# Design review: a helical minibinder for a Pedomonas DUF2293 protein

Target, a DUF2293 domain-containing protein from Pedomonas: MASGARQLWAERVRARFPACPGYFRDEIAERLAVRLVPPGLERQAVEEMARSVIRHQLTDYDSLLAEHTLSREEARQIVEMEVEDWLAEWQGGKA

Starting binder, 64 residues: SEEERFERFMRIMERLYISRVARAERDGGASLEEVEREYEKIFSSSLARFMERAREREARRRAQ

Structure prediction before any mutation:
């Protein structure tokens, strides 16, 4: 019963990002399962959480914030291309 | 293309530089030398990362 929300979120992540590795899919689903997501915003929540997981785990975002006097917006801009690349790869790639 | 990606990277870094210079002028805190020194650190690490990712993309293309 407690795993049902996580499993539902994992299915939503798989639907949006079918090529997302299971390690990252499960992480995104776990974080979403404990959040209040308004009805109808599930797809947006999946995308926003995927971006967050990518920034923190697959880019230098945290290092940029820690090592420089960058705002969060500036750091997000620097890593934006990498985040977009990961999202495209997770959607099944593009030409 | 890889050329288009590099151009976008350079535009992002240029906008960062311009924004930080404008902030220093507005706030009066950092000298231009200080702004450029910090920018060079950010640019160098970001470029190294960009090039690493470019090599990874090339390797993946070659493996297909």
């Amino acid at each position: 019963m407690a795993s049902g929300a996580r499993q539902l979120w994992a299915e939503r992540v798989r639907a949006r990002f079918p090529a997302c590795p299971g390690y990252f899919r499960d992480e995104i689903a776990e974080r979403l399962a404990v959040r209040l997501v308004p009805p109808g915003l599930e797809r947006q929540a999946v995308e926003e959480m995927a971006r967050s997981v990518i920034r923190h785990q697959l880019t230098d975002y945290d290092s940029l914030l820690a090592e420089h006097t960058l705002s969060r917006e500036e750091a997000r801009q620097i890593v934006e291309m990498e985040v977009e690349d990961w999202l495209a790869e997770w959607q099944g790639g593009k030409a | 293309s890889e050329e288009e990606r590099f151009e976008r990277f350079m535009r992002i870094m240029e906008r960062l530089y311009i924004s930080r210079v404008a902030r220093a002028e507005r706030d009066g805190g950092a000298s231009l030398e200080e702004v450029e020194r910090e920018y060079e650190k950010i640019f160098s690490s970001s470029l190294a990362r960009f090039m690493e990712r470019a090599r990874e993309r090339e390797a993946r293309r070659r493996a297909q």

The site is largely helical and acidic. Target Asp60, Glu74, Glu80, Glu82, Glu84 and Asp85 accompany the hydrophobic Ile78 and Met81, and a loop presents His68, Thr69 and Leu70. The binder meets it with two arginine-rich helices.

All structures and binding effects here are computed predictions, not measurements. Each candidate mutates the baseline, meaning the best binder so far.

## Hydrophobic contacts and the acidic residues around them

Ile12→Met and Ile42→Lys replace isoleucines that rest on target Met81 and on target His68 and Leu70, respectively. The predicted binding call is a large loss. No reliable pose emerges; a charge beside target Leu70 may be costly, though either mutation could be responsible.

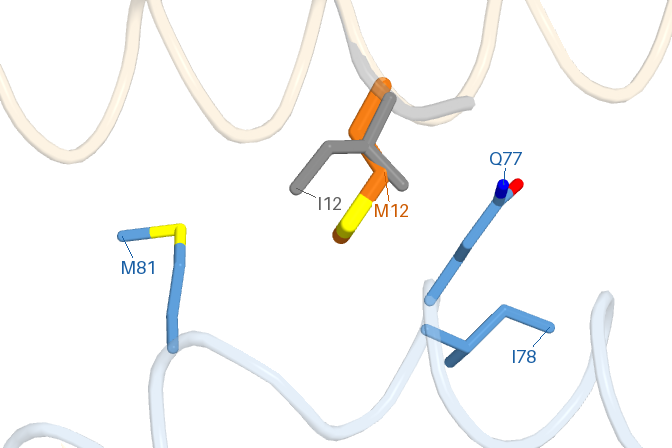
Ile12→Met overlaid on the baseline pose, with the old side chain gray, the new one orange, and target Gln77, Ile78 and Met81 blue. These views use one predicted model apiece and draw its polar contacts as dashes; the text counts only contacts that most of the models share.

The next candidate combines Arg5→Glu, Arg49→Tyr and Arg53→Val. Binder Arg5 touches target Met81 and pairs with Asp85, while the other two arginines pair with target Glu82. The computed verdict is a large loss. The binder cannot be placed confidently, plausibly because three positive charges disappear and a negative one faces an acidic surface.

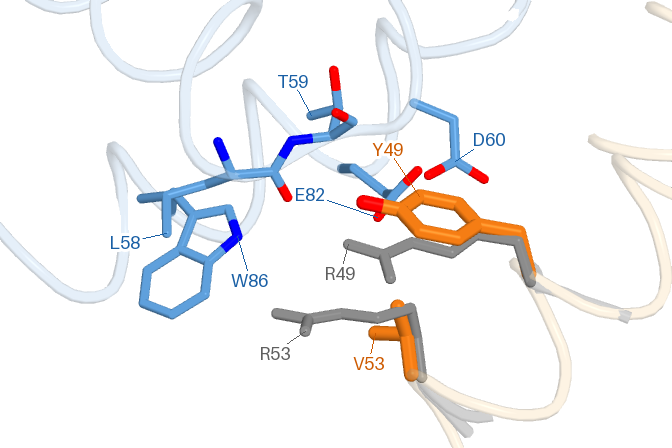
Arg49→Tyr and Arg53→Val overlaid on the baseline pose, with target Leu58, Asp60 and Glu82.

Leu16→Gln, Arg23→Tyr and Arg53→Glu alter a leucine lying against target Glu74 and Ile78, and arginines paired with target Glu74 and Glu82. In silico, affinity falls far below the baseline. No dependable pose remains, and lost charge pairing and weaker hydrophobic packing may both contribute.

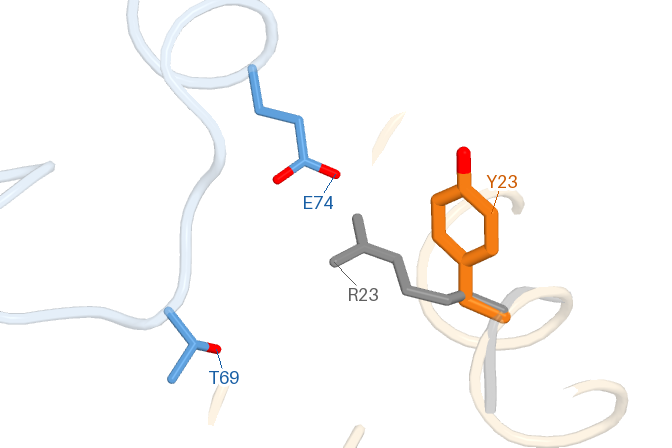
Arg23→Tyr overlaid on the baseline pose, near target Thr69 and Glu74.

Arg23→Glu reverses the charge facing target Glu74, while Arg60→Val changes a binder position with no stable contact. This binder is predicted to underperform the baseline. Neither new residue holds a contact. Binder Arg53 gains a salt bridge to target Asp60, but contacts with target Met81, Thr69 and His68 drop away. Repulsion from Glu74 is a likely cause.

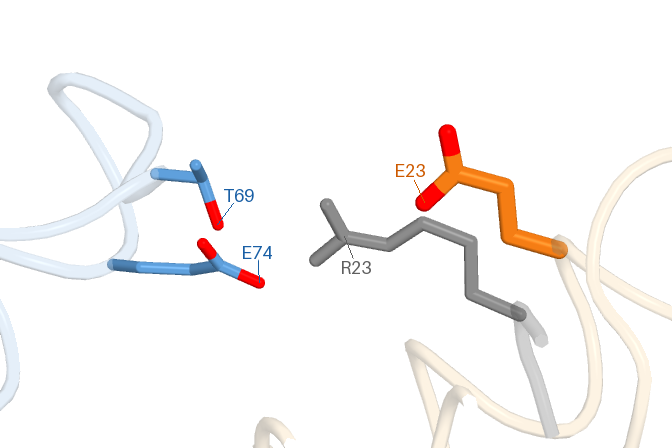
Arg23→Glu with target Thr69 and Glu74.

Arg5→Glu, Arg49→Lys and Arg60→Gly come together. Binder Arg5 meets target Met81 and Asp85, and Arg49 reaches target Asp60, Glu82 and the Leu58 backbone; binder Arg60 has no lasting partner. The set is predicted to be strongly detrimental to binding. Without a trustworthy pose, repulsion at position 5 cannot be separated from lysine's more limited hydrogen bonding.

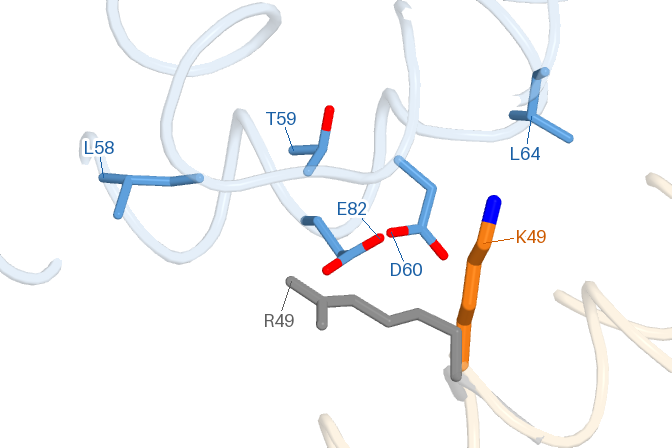
Arg49→Lys overlaid on the baseline pose, with target Leu58, Asp60 and Glu82.

## Around target Glu74 and Ile78

Leu16→Ala, Arg20→Lys and Arg23→Met change three residues that contact target Glu74, with binder Arg20 also hydrogen-bonding to target Thr69. The modelled call is a large loss of binding. No clear pose forms, perhaps because packing and polar contacts around one glutamate weaken together.

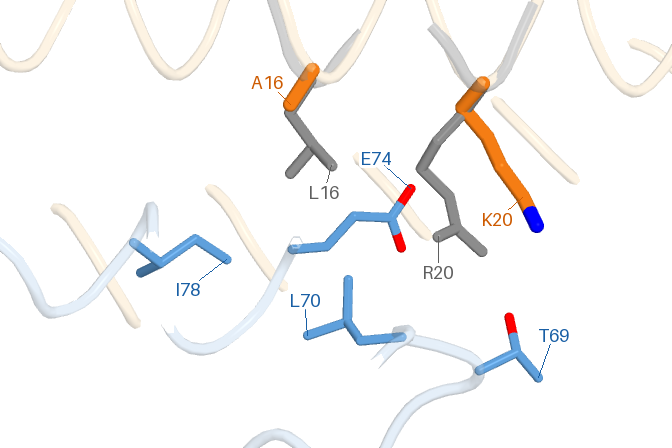
Arg20→Lys and Leu16→Ala overlaid on the baseline pose, with target Thr69, Leu70, Glu74 and Ile78.

Leu16→Met changes the side chain against target Glu74 and Ile78, and Arg60→His changes one outside the contact surface. The computed verdict is a gain, and both mutations enter the baseline. Met16 keeps the same partners, and His60 has none. Binder Arg49 and Phe50 gain packing against target Leu64 and Met81, while binder Ile12, Arg20 and Ile42 each give up a contact. Methionine's flexibility may let the helices settle differently, but neither mutation is tested alone.

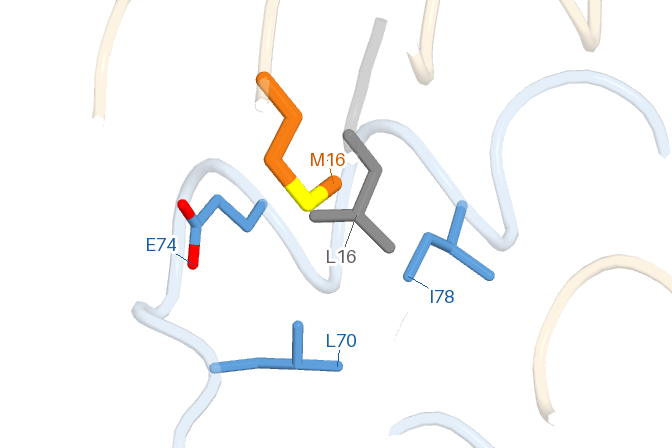
Leu16→Met with target Leu70, Glu74 and Ile78.

Met16→Leu restores the original residue against target Glu74 and Ile78, alongside Ser46→Gln and Glu52→Ala. Binder Ser46 only grazes target Ile78, and binder Glu52 has no regular partner. This binder is predicted to outperform the baseline and replaces it, retaining His60.

The pose shifts. Leu16 keeps both partners, while Gln46 hydrogen-bonds to target Asp60 and lies against Ile78. Binder Ile12 moves from target Gln77 back to Met81, and binder Ser19 and Arg20 gain contacts with target Glu74 and Leu70, respectively. A contact each with target Thr69 and Leu64 is lost. Glutamine's reach is a plausible explanation, although removing a negative charge near an acidic target could also help.

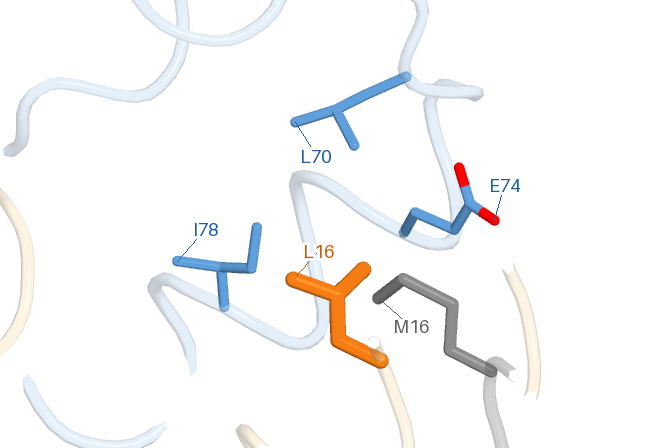
Met16→Leu with target Leu70, Glu74 and Ile78.

## Target Met81, Asp85 and the His68 loop

Ile12→Val, Arg20→Pro and Arg57→Ala affect, in turn, packing on target Met81, a network with target Thr69, Leu70 and Glu74, and a salt bridge to target Asp85. In silico, affinity declines. Val12 touches target Ile78 instead, Pro20 and Ala57 hold no contacts, and binder Ser19 loses its hydrogen bond. The missing salt bridges probably matter, and proline may strain the first helix.

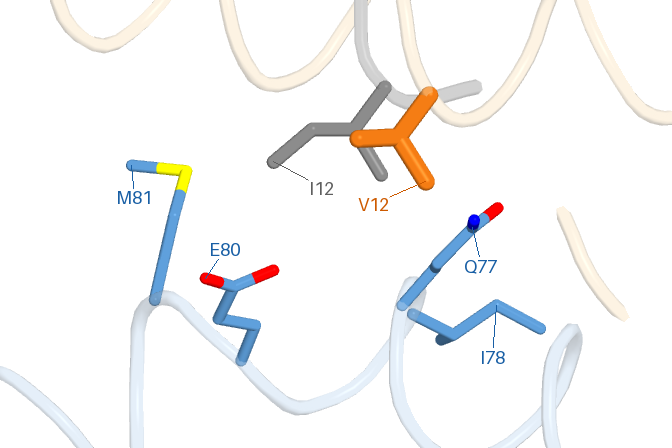
Ile12→Val with target Gln77, Ile78, Glu80 and Met81.

Phe50→Tyr and Arg57→Pro replace a ring that brushes target Met81 and an arginine paired with target Asp85. The pair is predicted to be highly detrimental to binding. No reliable pose results. Proline removes the charge and may distort the second helix, though a cost from tyrosine cannot be excluded.

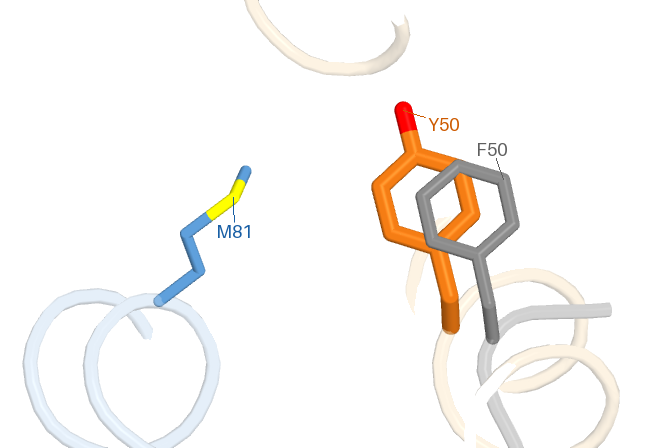
Phe50→Tyr beside target Met81.

Arg5→Lys changes a partner of target Met81 and Asp85, and Glu38→Asp shortens a partner of target His68. The predicted binding call is essentially no change, so the baseline stays. Both new residues keep those contacts, suggesting that these positions tolerate a different side chain of the same charge. Added contacts with target Ile78 and Leu58 bring no evident benefit.

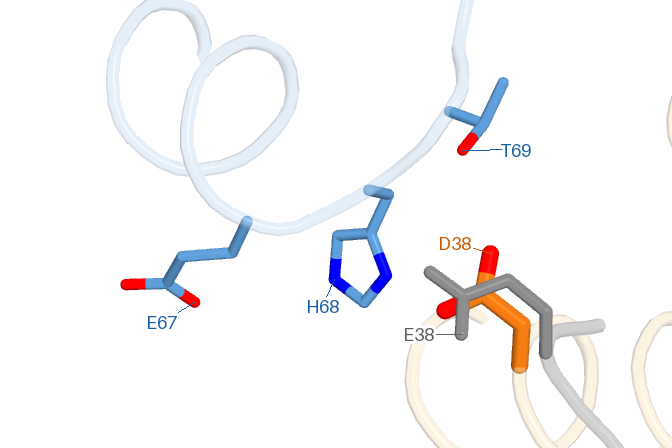
Glu38→Asp with target Glu67, His68 and Thr69.

Glu38→Ile and Arg53→Tyr replace the hydrogen-bond partner of target His68 and an arginine that now lies on target Glu82 and pairs with Asp85. The computed verdict is a loss. Ile38 hardly reaches His68, while Tyr53 packs against and hydrogen-bonds to Glu82. That neutral bond may not repay the lost polar contacts.

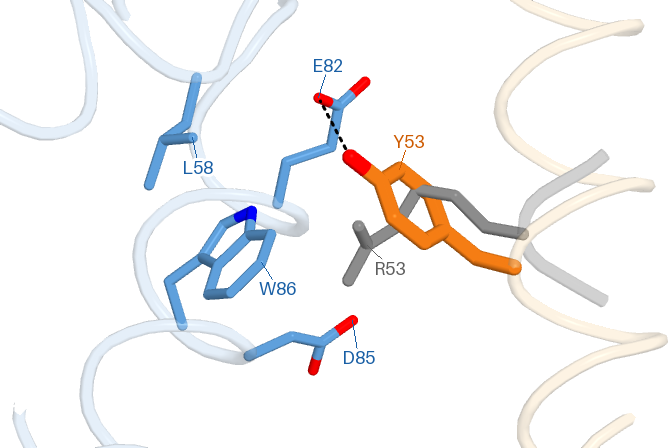
Arg53→Tyr with target Leu58, Glu82, Asp85 and Trp86.

Ile12→Met, Leu16→Ile and Arg53→Tyr alter the contacts with target Met81, with Glu74 and Ile78, and with Glu82 and Asp85. Modelled affinity declines relative to the baseline. Met12 moves to target Gln77 and Ile78, Ile16 keeps only Glu74, and Tyr53 stays on Glu82 while hydrogen-bonding to Asp85. Binder Arg8, Ser19 and Arg20 each lose a contact, suggesting that the new shapes seat the first helix less well.

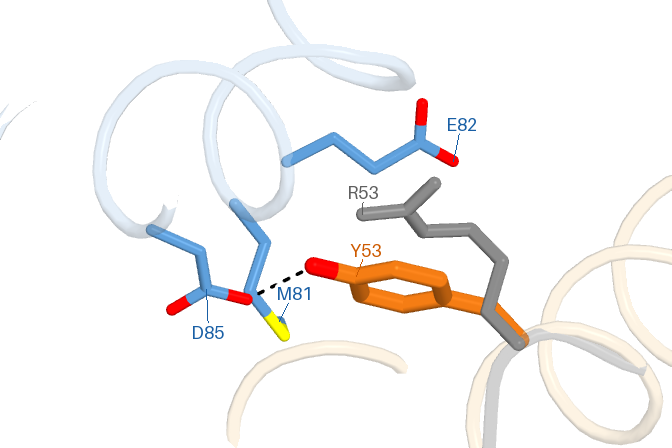
Arg53→Tyr with target Met81, Glu82 and Asp85, the baseline binder overlaid on the new pose.

## The contacts of binder Arg49 and Arg20

Ile12→Phe, Lys41→Glu and Arg49→Val change packing on target Met81, a glancing contact with target His68, and salt bridges to target Asp60 and Glu82. This binder is predicted to underperform the baseline by a wide margin. Its pose is uncertain; valine cannot pair with either acid, and phenylalanine may crowd the interface.

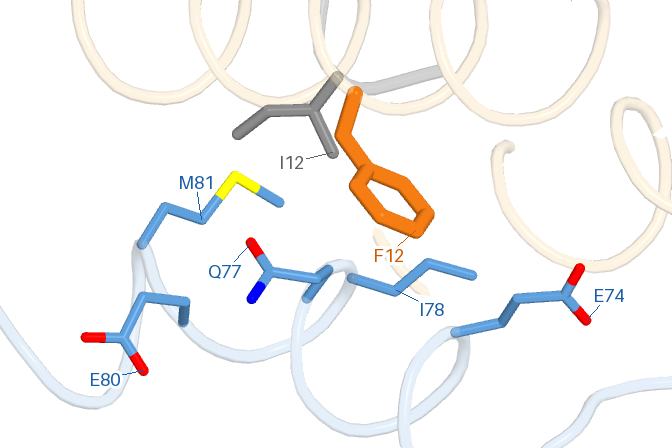
Ile12→Phe with target Gln77, Ile78 and Met81.

Arg20→His, Arg23→Trp and Arg57→Leu replace two arginines bound to target Thr69 and Glu74 and one bound to target Asp85. The combination is expected to be strongly detrimental to binding. The binder adopts a different pose: His20 touches target Tyr23, Trp23 meets target Gly22, Tyr23 and Asp26, and Leu57 rests on target Leu70. Losing three salt bridges probably undermines the original arrangement.

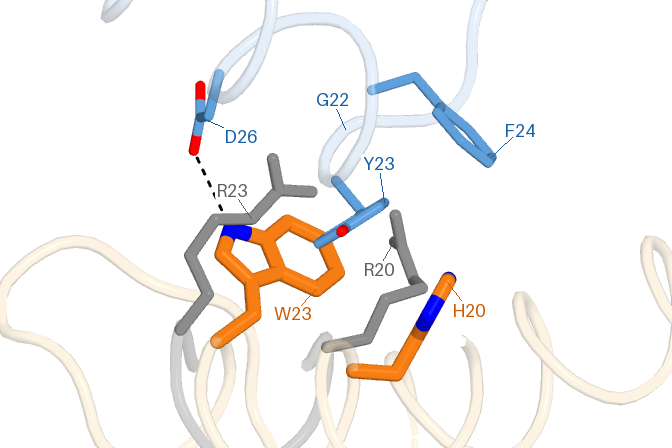
Arg23→Trp and Arg20→His with target Gly22, Tyr23, Phe24 and Asp26, the baseline binder overlaid on the new pose.

Ile12→Leu and Arg49→Ala change the residue on target Met81 and the one bridging target Asp60 and Glu82. The predicted call is a large loss. No convincing pose appears. The missing double salt bridge is the likelier cause, though leucine's different branching may contribute.

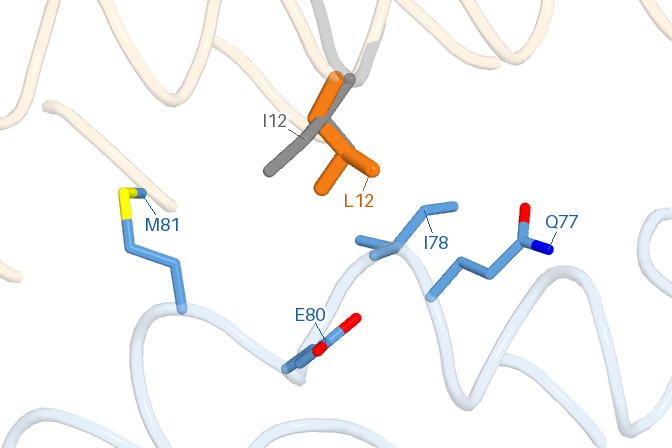
Ile12→Leu with target Gln77, Ile78, Glu80 and Met81.

Arg20→Met, Glu38→Asp and Ala48→Pro alter a partner of target Thr69, Leu70 and Glu74, a partner of target His68, and a residue without stable contacts. The computed verdict is a large loss. The binder has no well-defined placement. Since Asp38 is tolerated in an earlier candidate, suspicion falls on the lost arginine and on proline within the second helix.

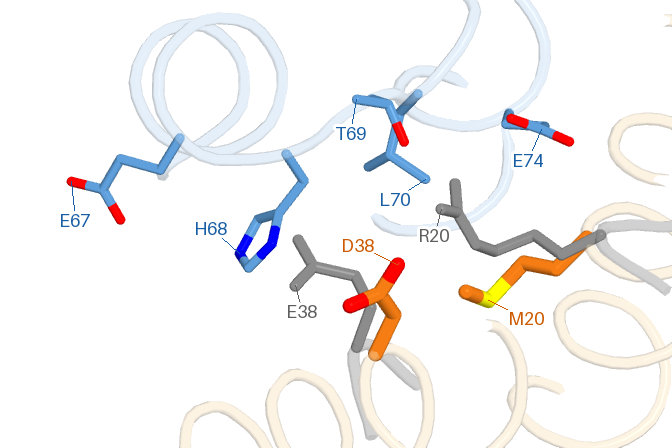
Arg20→Met and Glu38→Asp overlaid on the baseline pose, with target His68, Thr69, Leu70 and Glu74.

## The whole interface

The best design carries Ser46→Gln, Glu52→Ala and Arg60→His. It is predicted to bind far better than the starting binder, with a confidently modelled interface.

Final binder: SEEERFERFMRIMERLYISRVARAERDGGASLEEVEREYEKIFSSQLARFMARAREREAHRRAQ

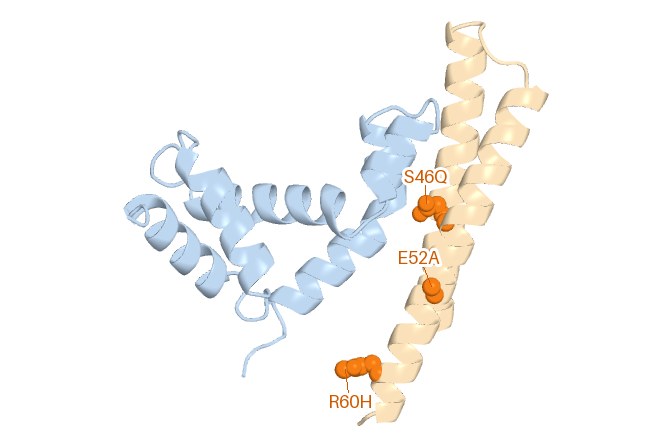
The final complex, with the target pale blue, the binder pale orange and side chains that differ from the start as orange spheres.

The predictions favor arginines facing the target's acids: binder Arg20 and Arg23 at target Glu74 and Thr69, binder Arg49 between target Asp60 and Glu82, and binder Arg53 and Arg57 at target Asp85. Binder Arg8 pairs with target Glu80 and Glu84, but is never varied. Lysine appears acceptable at binder position 5, as does aspartate at 38.

For packing, they favor binder Ile12 on target Met81, leucine or methionine at 16 on target Ile78, and Ile42 against the target loop. Glutamine at 46 adds a polar link to target Asp60. Because mutations come in groups, these individual preferences remain inferences. The modelled results argue against removing or reversing the interface's positive charges, trading its arginines for aromatic residues, or placing proline in either helix.